Side-chain edits in an antibody Fv directed at a Lactococcus DUF3892 domain-containing protein

The target, a DUF3892 domain-containing protein from Lactococcus, had the sequence: MEYQITHIRVSDNYVSSTDKITDVKLSSDLEYSVADIIRFINNDSRFFYTCAYSQADKVYLEAVCSANGILCLHTEANPISNDNLLSLPRF

The starting antibody Fv, numbered sequentially along each chain, was: VH: QVQLKQSGPGLVQPSQSLSITCTVSGFSLTSSNIHWVRQSPGKGLEWLGVIYSNGDTLYNTPFTSRLSINKDNSKSQVFFKMNSLQSNDTAIYYCARLRLGRSDAGAYWGQGTLVTVSA VL: DILLTQSPVILSVSPGERVSFSCRASQSVRDRVHWYQQRTNGSPRLLIKYASTLADGIPSRFSGSGSGTDFTLSINSVESEDIADYYCQQVFEPLLTFGAGTKLELK

Predicted structure:
Amino acid sequence: MEYQITHIRVSDNYVSSTDKITDVKLSSDLEYSVADIIRFINNDSRFFYTCAYSQADKVYLEAVCSANGILCLHTEANPISNDNLLSLPRF
Amino acid sequence: QVQLKQSGPGLVQPSQSLSITCTVSGFSLTSSNIHWVRQSPGKGLEWLGVIYSNGDTLYNTPFTSRLSINKDNSKSQVFFKMNSLQSNDTAIYYCARLRLGRSDAGAYWGQGTLVTVSA
Amino acid sequence: DILLTQSPVILSVSPGERVSFSCRASQSVRDRVHWYQQRTNGSPRLLIKYASTLADGIPSRFSGSGSGTDFTLSINSVESEDIADYYCQQVFEPLLTFGAGTKLELK
């Protein structure tokens, strides 16, 4: 199943790195920690976001290991890297 | 005032399709999700599925092959269609705006549509 | 799918009695359980959100508790207007589920 992330929560208002994302909100209104989302990804769920100006262009997430060994969310690699998970609205 | 109004009662012959229209007011379908729930004497409340604000749907597993939910944002209408009805599909069908965030959780329900599947 | 099991199927009480409704989940849903009331001929009404938070406009005689897999809805002094069916709902995953309900009736 595929679910849309609409908002993120960050540990610091001046965040420039996805490893500072702590929680997400889905289009379902449900709120999850990054750990929960990673658990869902490991159970064959997929998560995506869209840009504010193009709701048709889905950008998918993956779980990656940060430099300190903590799993975090990351935009899957693509040749057009203008989209940014960190540009989502905060909650 | 948030309202969800459903099409009237339905009599459906076995193996035919059910169609219900949920017309909403007081909020926009582009910023809300509409859930469908039925109530039957044998099973109580049963969640059937949702159409999200972006138009994506999620259906409860037993219904994935015969349930279709669509909407027209400009008309403020959500269209519920379920195929191949049998007698155990006799129930009251509801549309609902469910908010599930911790700070804004709440629910608004339609009046319900009684659907009877006759022999 | 997460299965919710409610017990008992029917509770019979006199006005003024304390009652409790049980809901058990097939896996941990943390505190992500809502409770609904449905009176005869009425639409469902949200009572409790997230296991223990009273929804707006709900009388204080209603309360909820629990986490993980075991959840309880309580009415500390039943009134005649509380005669209804009561349902738990998990909101742990986007594919929502309800329990089968418990009917509250007068003796």

The site centred on target residues Lys25 to Tyr32, flanked by Met1 to Gln4 and by a helix bearing Asp36, Arg39 and Phe40. All structures and binding effects were predicted from modelled interfaces, and none was measured. Each variant was compared with the baseline, the best design up to that point.

Bearing light-chain Y50W in CDR-L2, the binder was predicted to bind more strongly. Tyr50 had only grazed target Leu30, whereas the larger indole lay against Glu31. Heavy-chain Leu100 and Arg102 gained backbone hydrogen bonds to target Asp29 and Glu31, and Asp104 a salt bridge to Lys25, while heavy-chain Asn54 and Leu58 lost their contacts. The benefit may therefore have been partly indirect. This variant became the baseline.

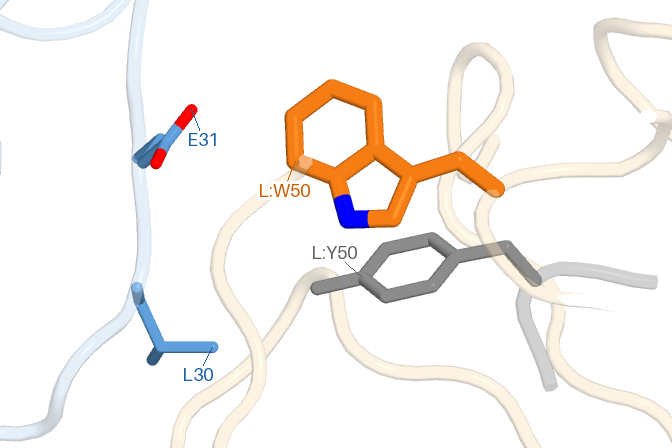
Light-chain Y50W beside target Leu30 and Glu31, with the old side chain gray, the new one orange and target residues blue. The close-ups each come from a single predicted structure, whose polar contacts are dashed; the description keeps to bonds found in a majority of the models.

With light-chain R32D in CDR-L1, predicted affinity fell sharply. Arg32 had hydrogen-bonded to the backbone of target Glu31, and the variant could not be placed reliably. Aspartate is short, cannot donate that bond and would bring negative charge to an acidic stretch.

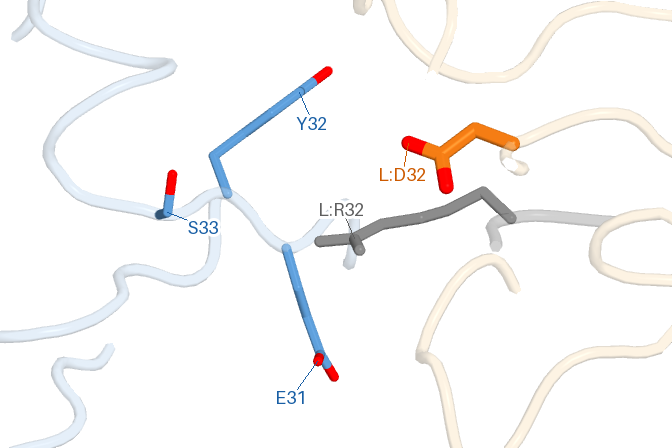
Light-chain R32D near target Glu31, Tyr32 and Ser33.

Of the baseline and the variant with heavy-chain Y52S, G101D and S103A, the better predicted binder was the variant. In CDR-H2, Tyr52 had rested on target Ser28, whereas the small Ser52 hydrogen-bonded to the side chain and backbone of Ser27. In CDR-H3, Asp101 sat near the like-charged target Asp29, and position 103 made no steady contact either way. Heavy-chain Asn33 and Asn54 gained hydrogen bonds to target Asp29 and Gln4, although the Lys25 salt bridge and the backbone bond from heavy-chain Leu100 disappeared. The new polar contacts plausibly outweighed these costs, but no edit was isolated. All three were carried forward.

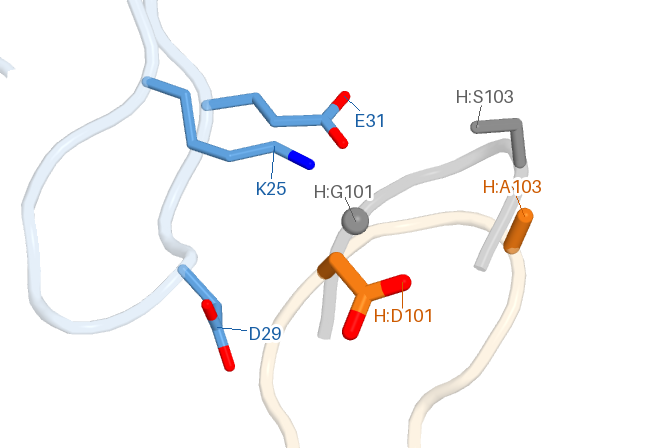
Heavy-chain G101D and S103A with target Lys25, Asp29 and Glu31.

Heavy-chain D56Q and D101K with light-chain R32Y gave what was likely a far poorer binder, with no dependable pose. Lysine might have relieved the repulsion at position 101, but the other edits disturbed the hydrogen bonds from Asp56 to target Ser27 and from Arg32 to the Glu31 backbone. Their effects could not be separated.

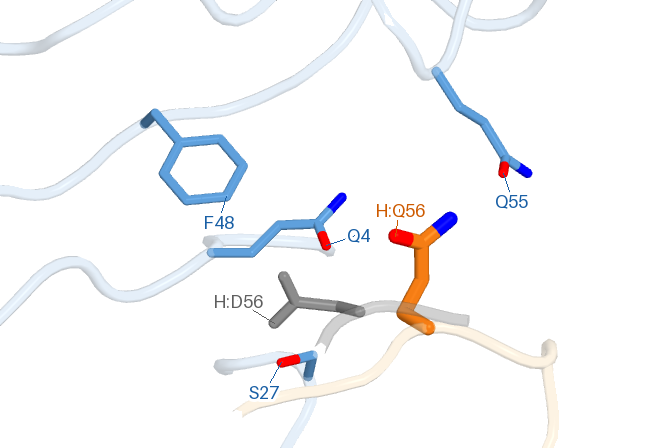
Heavy-chain D56Q among target Gln4, Ser27, Phe48 and Gln55.

Light-chain F92Y in CDR-L3 likely made the binder neither tighter nor looser. Tyrosine preserved the backbone hydrogen bond to target Tyr32 and the contact with Phe40, adding hydrogen bonds to Asp36 and Arg39. These may only have repaid the cost of displacing water from charged groups. Phe92 was retained.

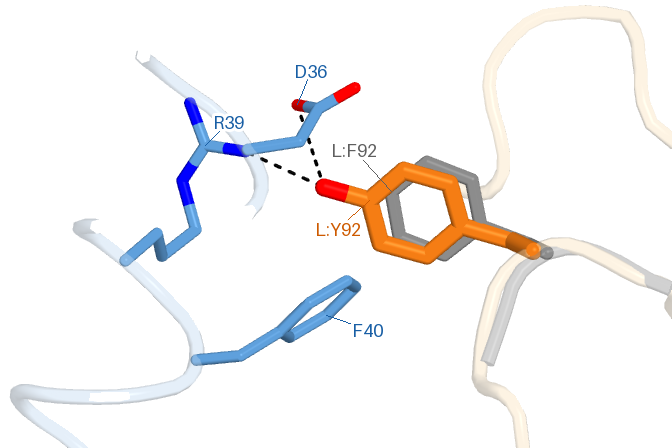
Light-chain F92Y beside target Asp36, Arg39 and Phe40.

As for heavy-chain N33L with light-chain F92M and L95F, modelled binding was much looser, and the placement was uncertain. Leucine could not reproduce the side-chain hydrogen bonds from Asn33, in CDR-H1, to target Ser27 and Asp29. The variant also removed the ring adjoining target Phe40 and enlarged the residue against Met1 and Tyr3, so any edit could have been responsible.

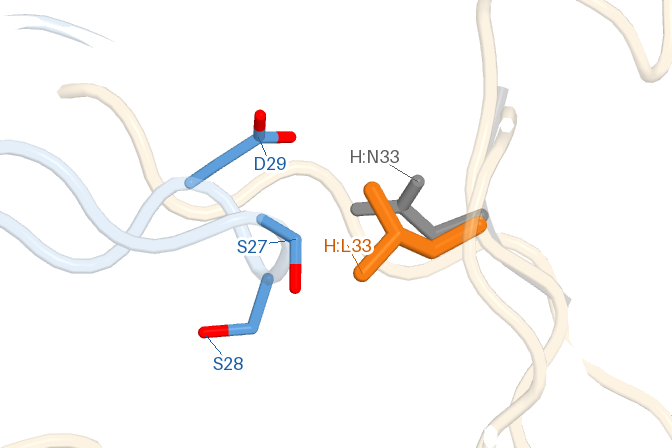
Heavy-chain N33L, laid onto the earlier design's pose, with target Ser27, Ser28 and Asp29.

Bearing heavy-chain N33T and L100R with light-chain L95I, the binder was expected to bind far less strongly. No reliable complex emerged. Threonine may have lacked the reach of Asn33, arginine put a charge where Leu100 had met the nonpolar target Leu30, and isoleucine reshaped the contact with Met1 and Tyr3.

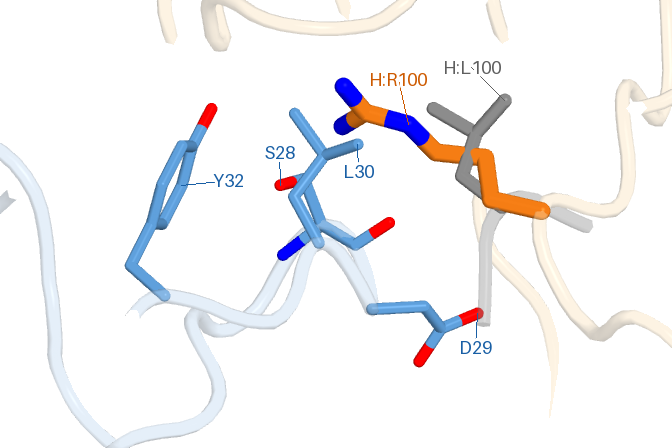
Heavy-chain L100R, laid onto the earlier design's pose, with target Ser28, Asp29, Leu30 and Tyr32.

With heavy-chain L100V alone, computed affinity dropped steeply, again without a trustworthy pose. Valine is nonpolar but shorter than leucine and branched nearer the backbone, which suggested that the contact with target Leu30 depended on reach and shape.

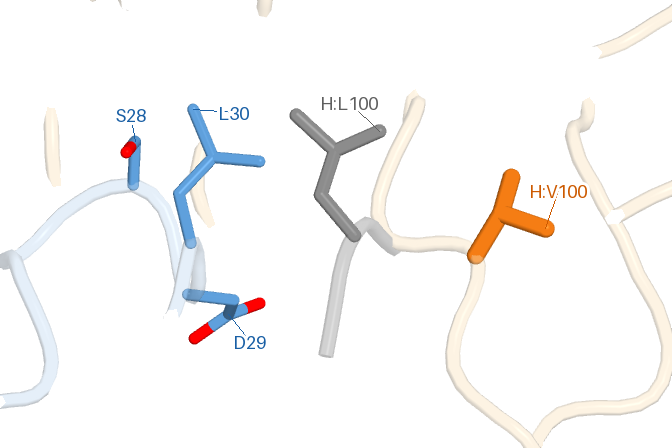
Heavy-chain L100V, laid onto the earlier design's pose, with target Ser28, Asp29 and Leu30.

Between the baseline and the variant with heavy-chain S32N and D56N and light-chain V91L, the predictions preferred the variant. Light-chain Val91 had merely brushed target Leu30 and Tyr32, whereas the longer leucine settled against Leu30. Heavy-chain Asn56 kept the Gln4 contact and Ser27 hydrogen bond while shedding a negative charge, and position 32 remained without steady contact. Fuller packing and reduced charge were both plausible explanations, and the three edits entered the baseline together.

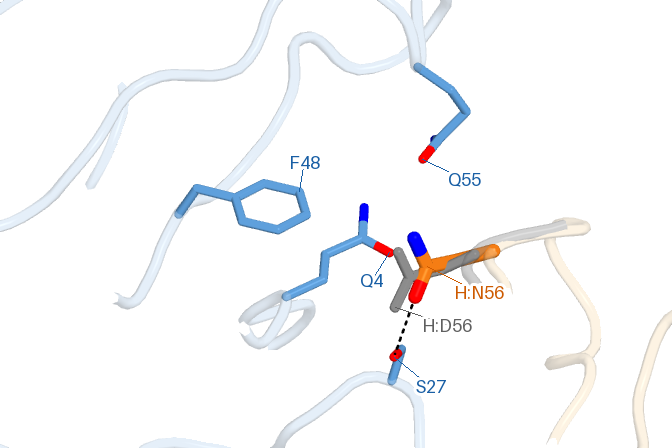
Heavy-chain D56N among target Gln4, Ser27, Phe48 and Gln55.

Heavy-chain N33H, N54D and R102M yielded what was likely a much poorer binder. His33 still bonded to the target Ser27 backbone but exchanged Ser28 for Asp29. Asp54 lost the hydrogen bond to target Gln4, and Met102 lay against Glu31 without the former backbone bond. Heavy-chain Asn56 gained a bond to Gln4, but both it and Ser52 lost bonds to Ser27, suggesting a disturbed polar network.

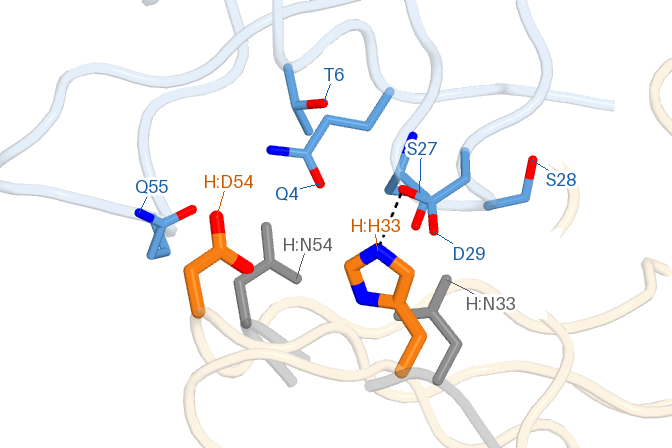
Heavy-chain N33H and N54D with target Gln4, Thr6, Ser27, Ser28, Asp29 and Gln55.

Light-chain P94F likely made the binder far looser. Pro94 had nestled among target Tyr3, Leu26, Tyr32 and Phe40, and the variant had no credible placement. Phenylalanine was probably too large for this hydrophobic hollow, and losing proline may also have relaxed CDR-L3.

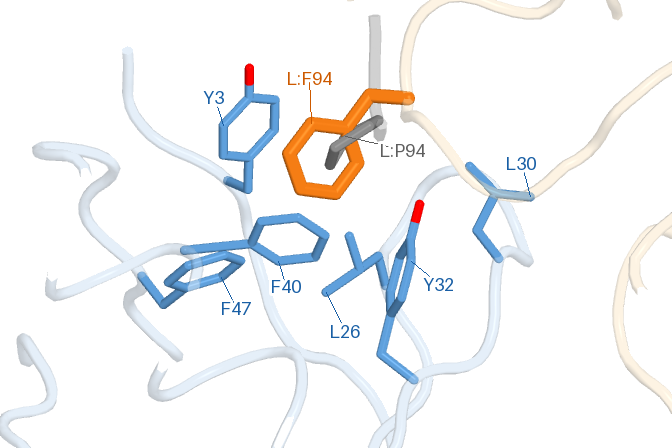
Light-chain P94F among target Tyr3, Leu26, Leu30, Tyr32, Phe40 and Phe47.

When light-chain F92Y was tried on the newer baseline, predicted binding was about the same. Tyr92 again kept the phenylalanine's contacts and hydrogen-bonded to target Asp36 and Arg39, now also leaning on Asp36. The additions brought no evident benefit, and Phe92 stayed.

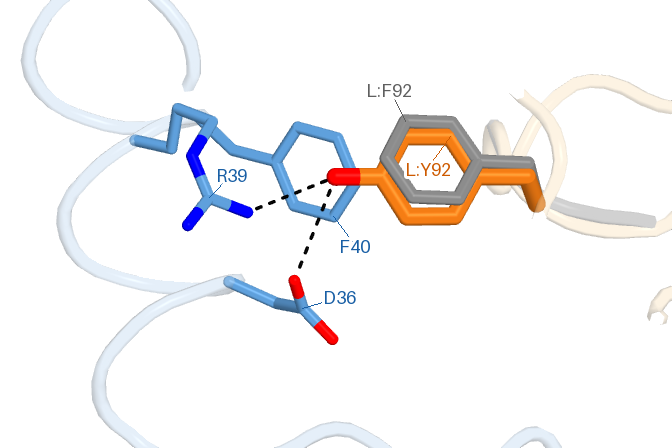
Light-chain F92Y with target Asp36, Arg39 and Phe40.

Bearing heavy-chain N33F with light-chain R30T and F92H, the binder was predicted to bind much less strongly and could not be positioned with confidence. The edits removed the amide bonded to the target Ser27 and Ser28 backbone, eliminated the arginine paired with Asp36, and put a more polar ring by Phe40. Each was a plausible liability.

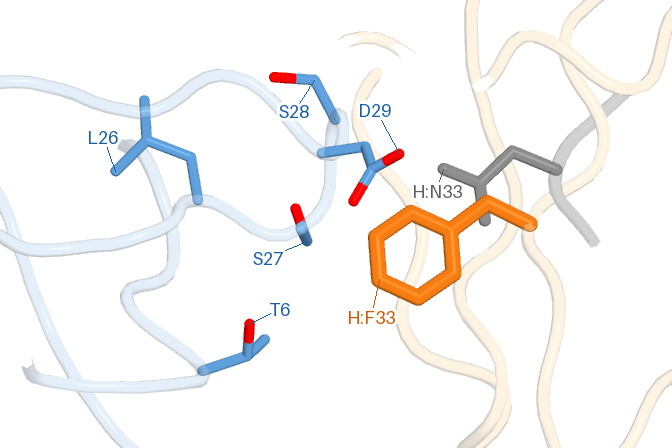
Heavy-chain N33F near target Thr6, Leu26, Ser27, Ser28 and Asp29.

With heavy-chain N54F and light-chain L95V and L96I, expected affinity fell greatly. Phe54 touched target Thr6 and Gln55 but could not hydrogen-bond to Gln4. Val95 kept target Tyr3 but no longer reached Met1, and position 96 stayed marginal. Heavy-chain Ser52 and Asn56 also lost bonds to Ser27, and new contacts from heavy-chain Asn33 and His35 around target Asp29 apparently did not compensate.

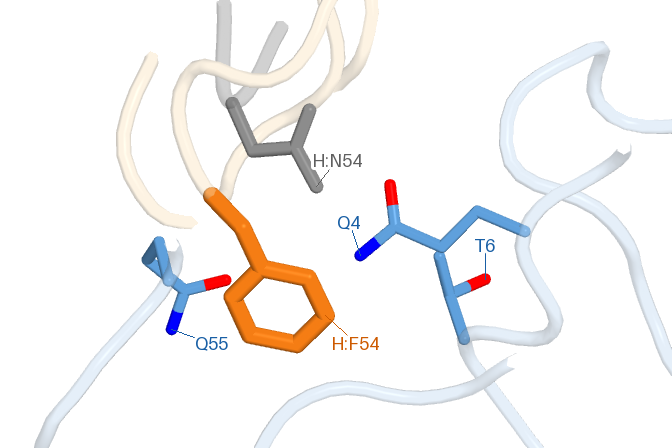
Heavy-chain N54F beside target Gln4, Thr6 and Gln55.

Of the baseline and the variant with heavy-chain N33H and L100V and light-chain L91F, the baseline was by far the better predicted binder. The variant, whose pose was unresolved, altered two leucines touching target Leu30 as well as the amide facing Ser27 and Ser28. L100V, already damaging alone, may have sufficed.

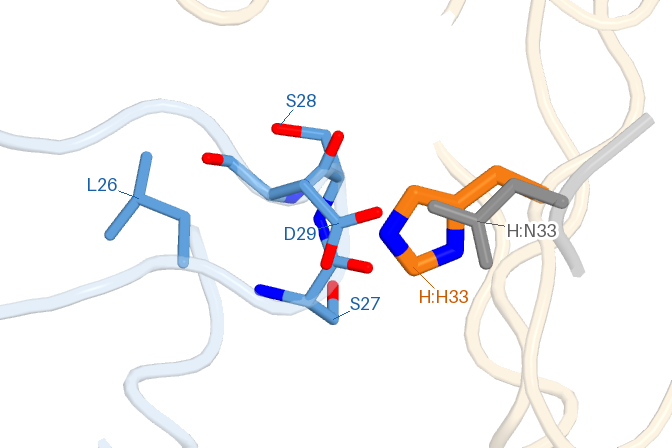
Heavy-chain N33H, laid onto the earlier design's pose, with target Leu26, Ser27, Ser28 and Asp29.

Light-chain L91F alone gave what was likely a far poorer binder. Phe91 still touched target Leu30, and light-chain Phe92 and heavy-chain Asp101 gained contacts. However, light-chain Arg32, Pro94 and Leu95 lost their packing against target Tyr32, Phe40 and Tyr3, respectively, suggesting that the bulky ring displaced its neighbours.

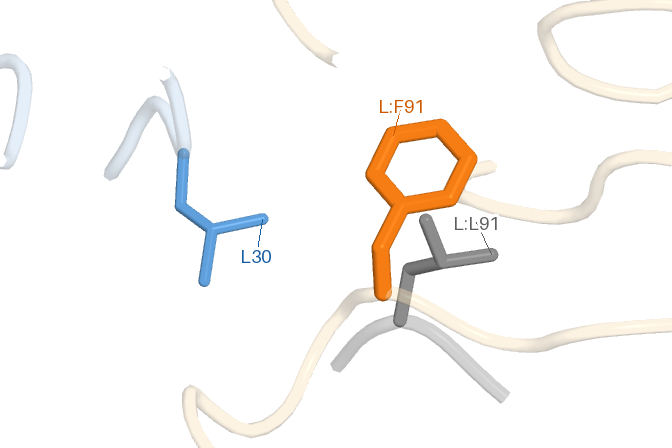
Light-chain L91F beside target Leu30.

The best design carried heavy-chain S32N, Y52S, D56N, G101D and S103A with light-chain Y50W and V91L. It was predicted to bind far better than the start, although its modelled interface was only moderately confident. Its sequence was: VH: QVQLKQSGPGLVQPSQSLSITCTVSGFSLTSNNIHWVRQSPGKGLEWLGVISSNGNTLYNTPFTSRLSINKDNSKSQVFFKMNSLQSNDTAIYYCARLRLDRADAGAYWGQGTLVTVSA VL: DILLTQSPVILSVSPGERVSFSCRASQSVRDRVHWYQQRTNGSPRLLIKWASTLADGIPSRFSGSGSGTDFTLSINSVESEDIADYYCQQLFEPLLTFGAGTKLELK

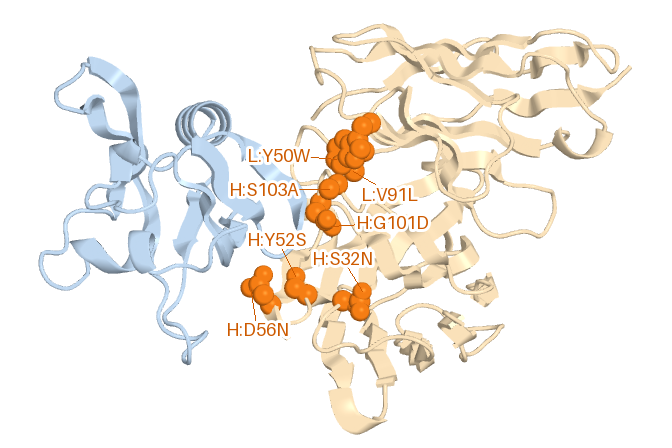
The final complex, with the target pale blue, the binder pale orange and side chains differing from the start as orange spheres.

For this target, the predictions favored closely fitted nonpolar residues: leucine at heavy-chain 100 and light-chain 91 against target Leu30, and proline at light-chain 94 in the aromatic hollow. Either phenylalanine or tyrosine suited light-chain 92 beside target Phe40. Tryptophan helped at light-chain 50, although it was not among the final model's main contacts. Light-chain Arg32 appeared important for engaging the target Glu31 backbone.

On evidence from combined edits only, the predictions also favored small hydrogen-bonding residues at heavy-chain 33, 52, 54 and 56, facing target Gln4, Ser27 and Ser28. The same caution applied to keeping light-chain Arg30 opposite target Asp36 and Leu95 against Met1 and Tyr3. The clearest changes to avoid were aspartate at light-chain 32, phenylalanine at light-chain 91 or 94, and valine at heavy-chain 100.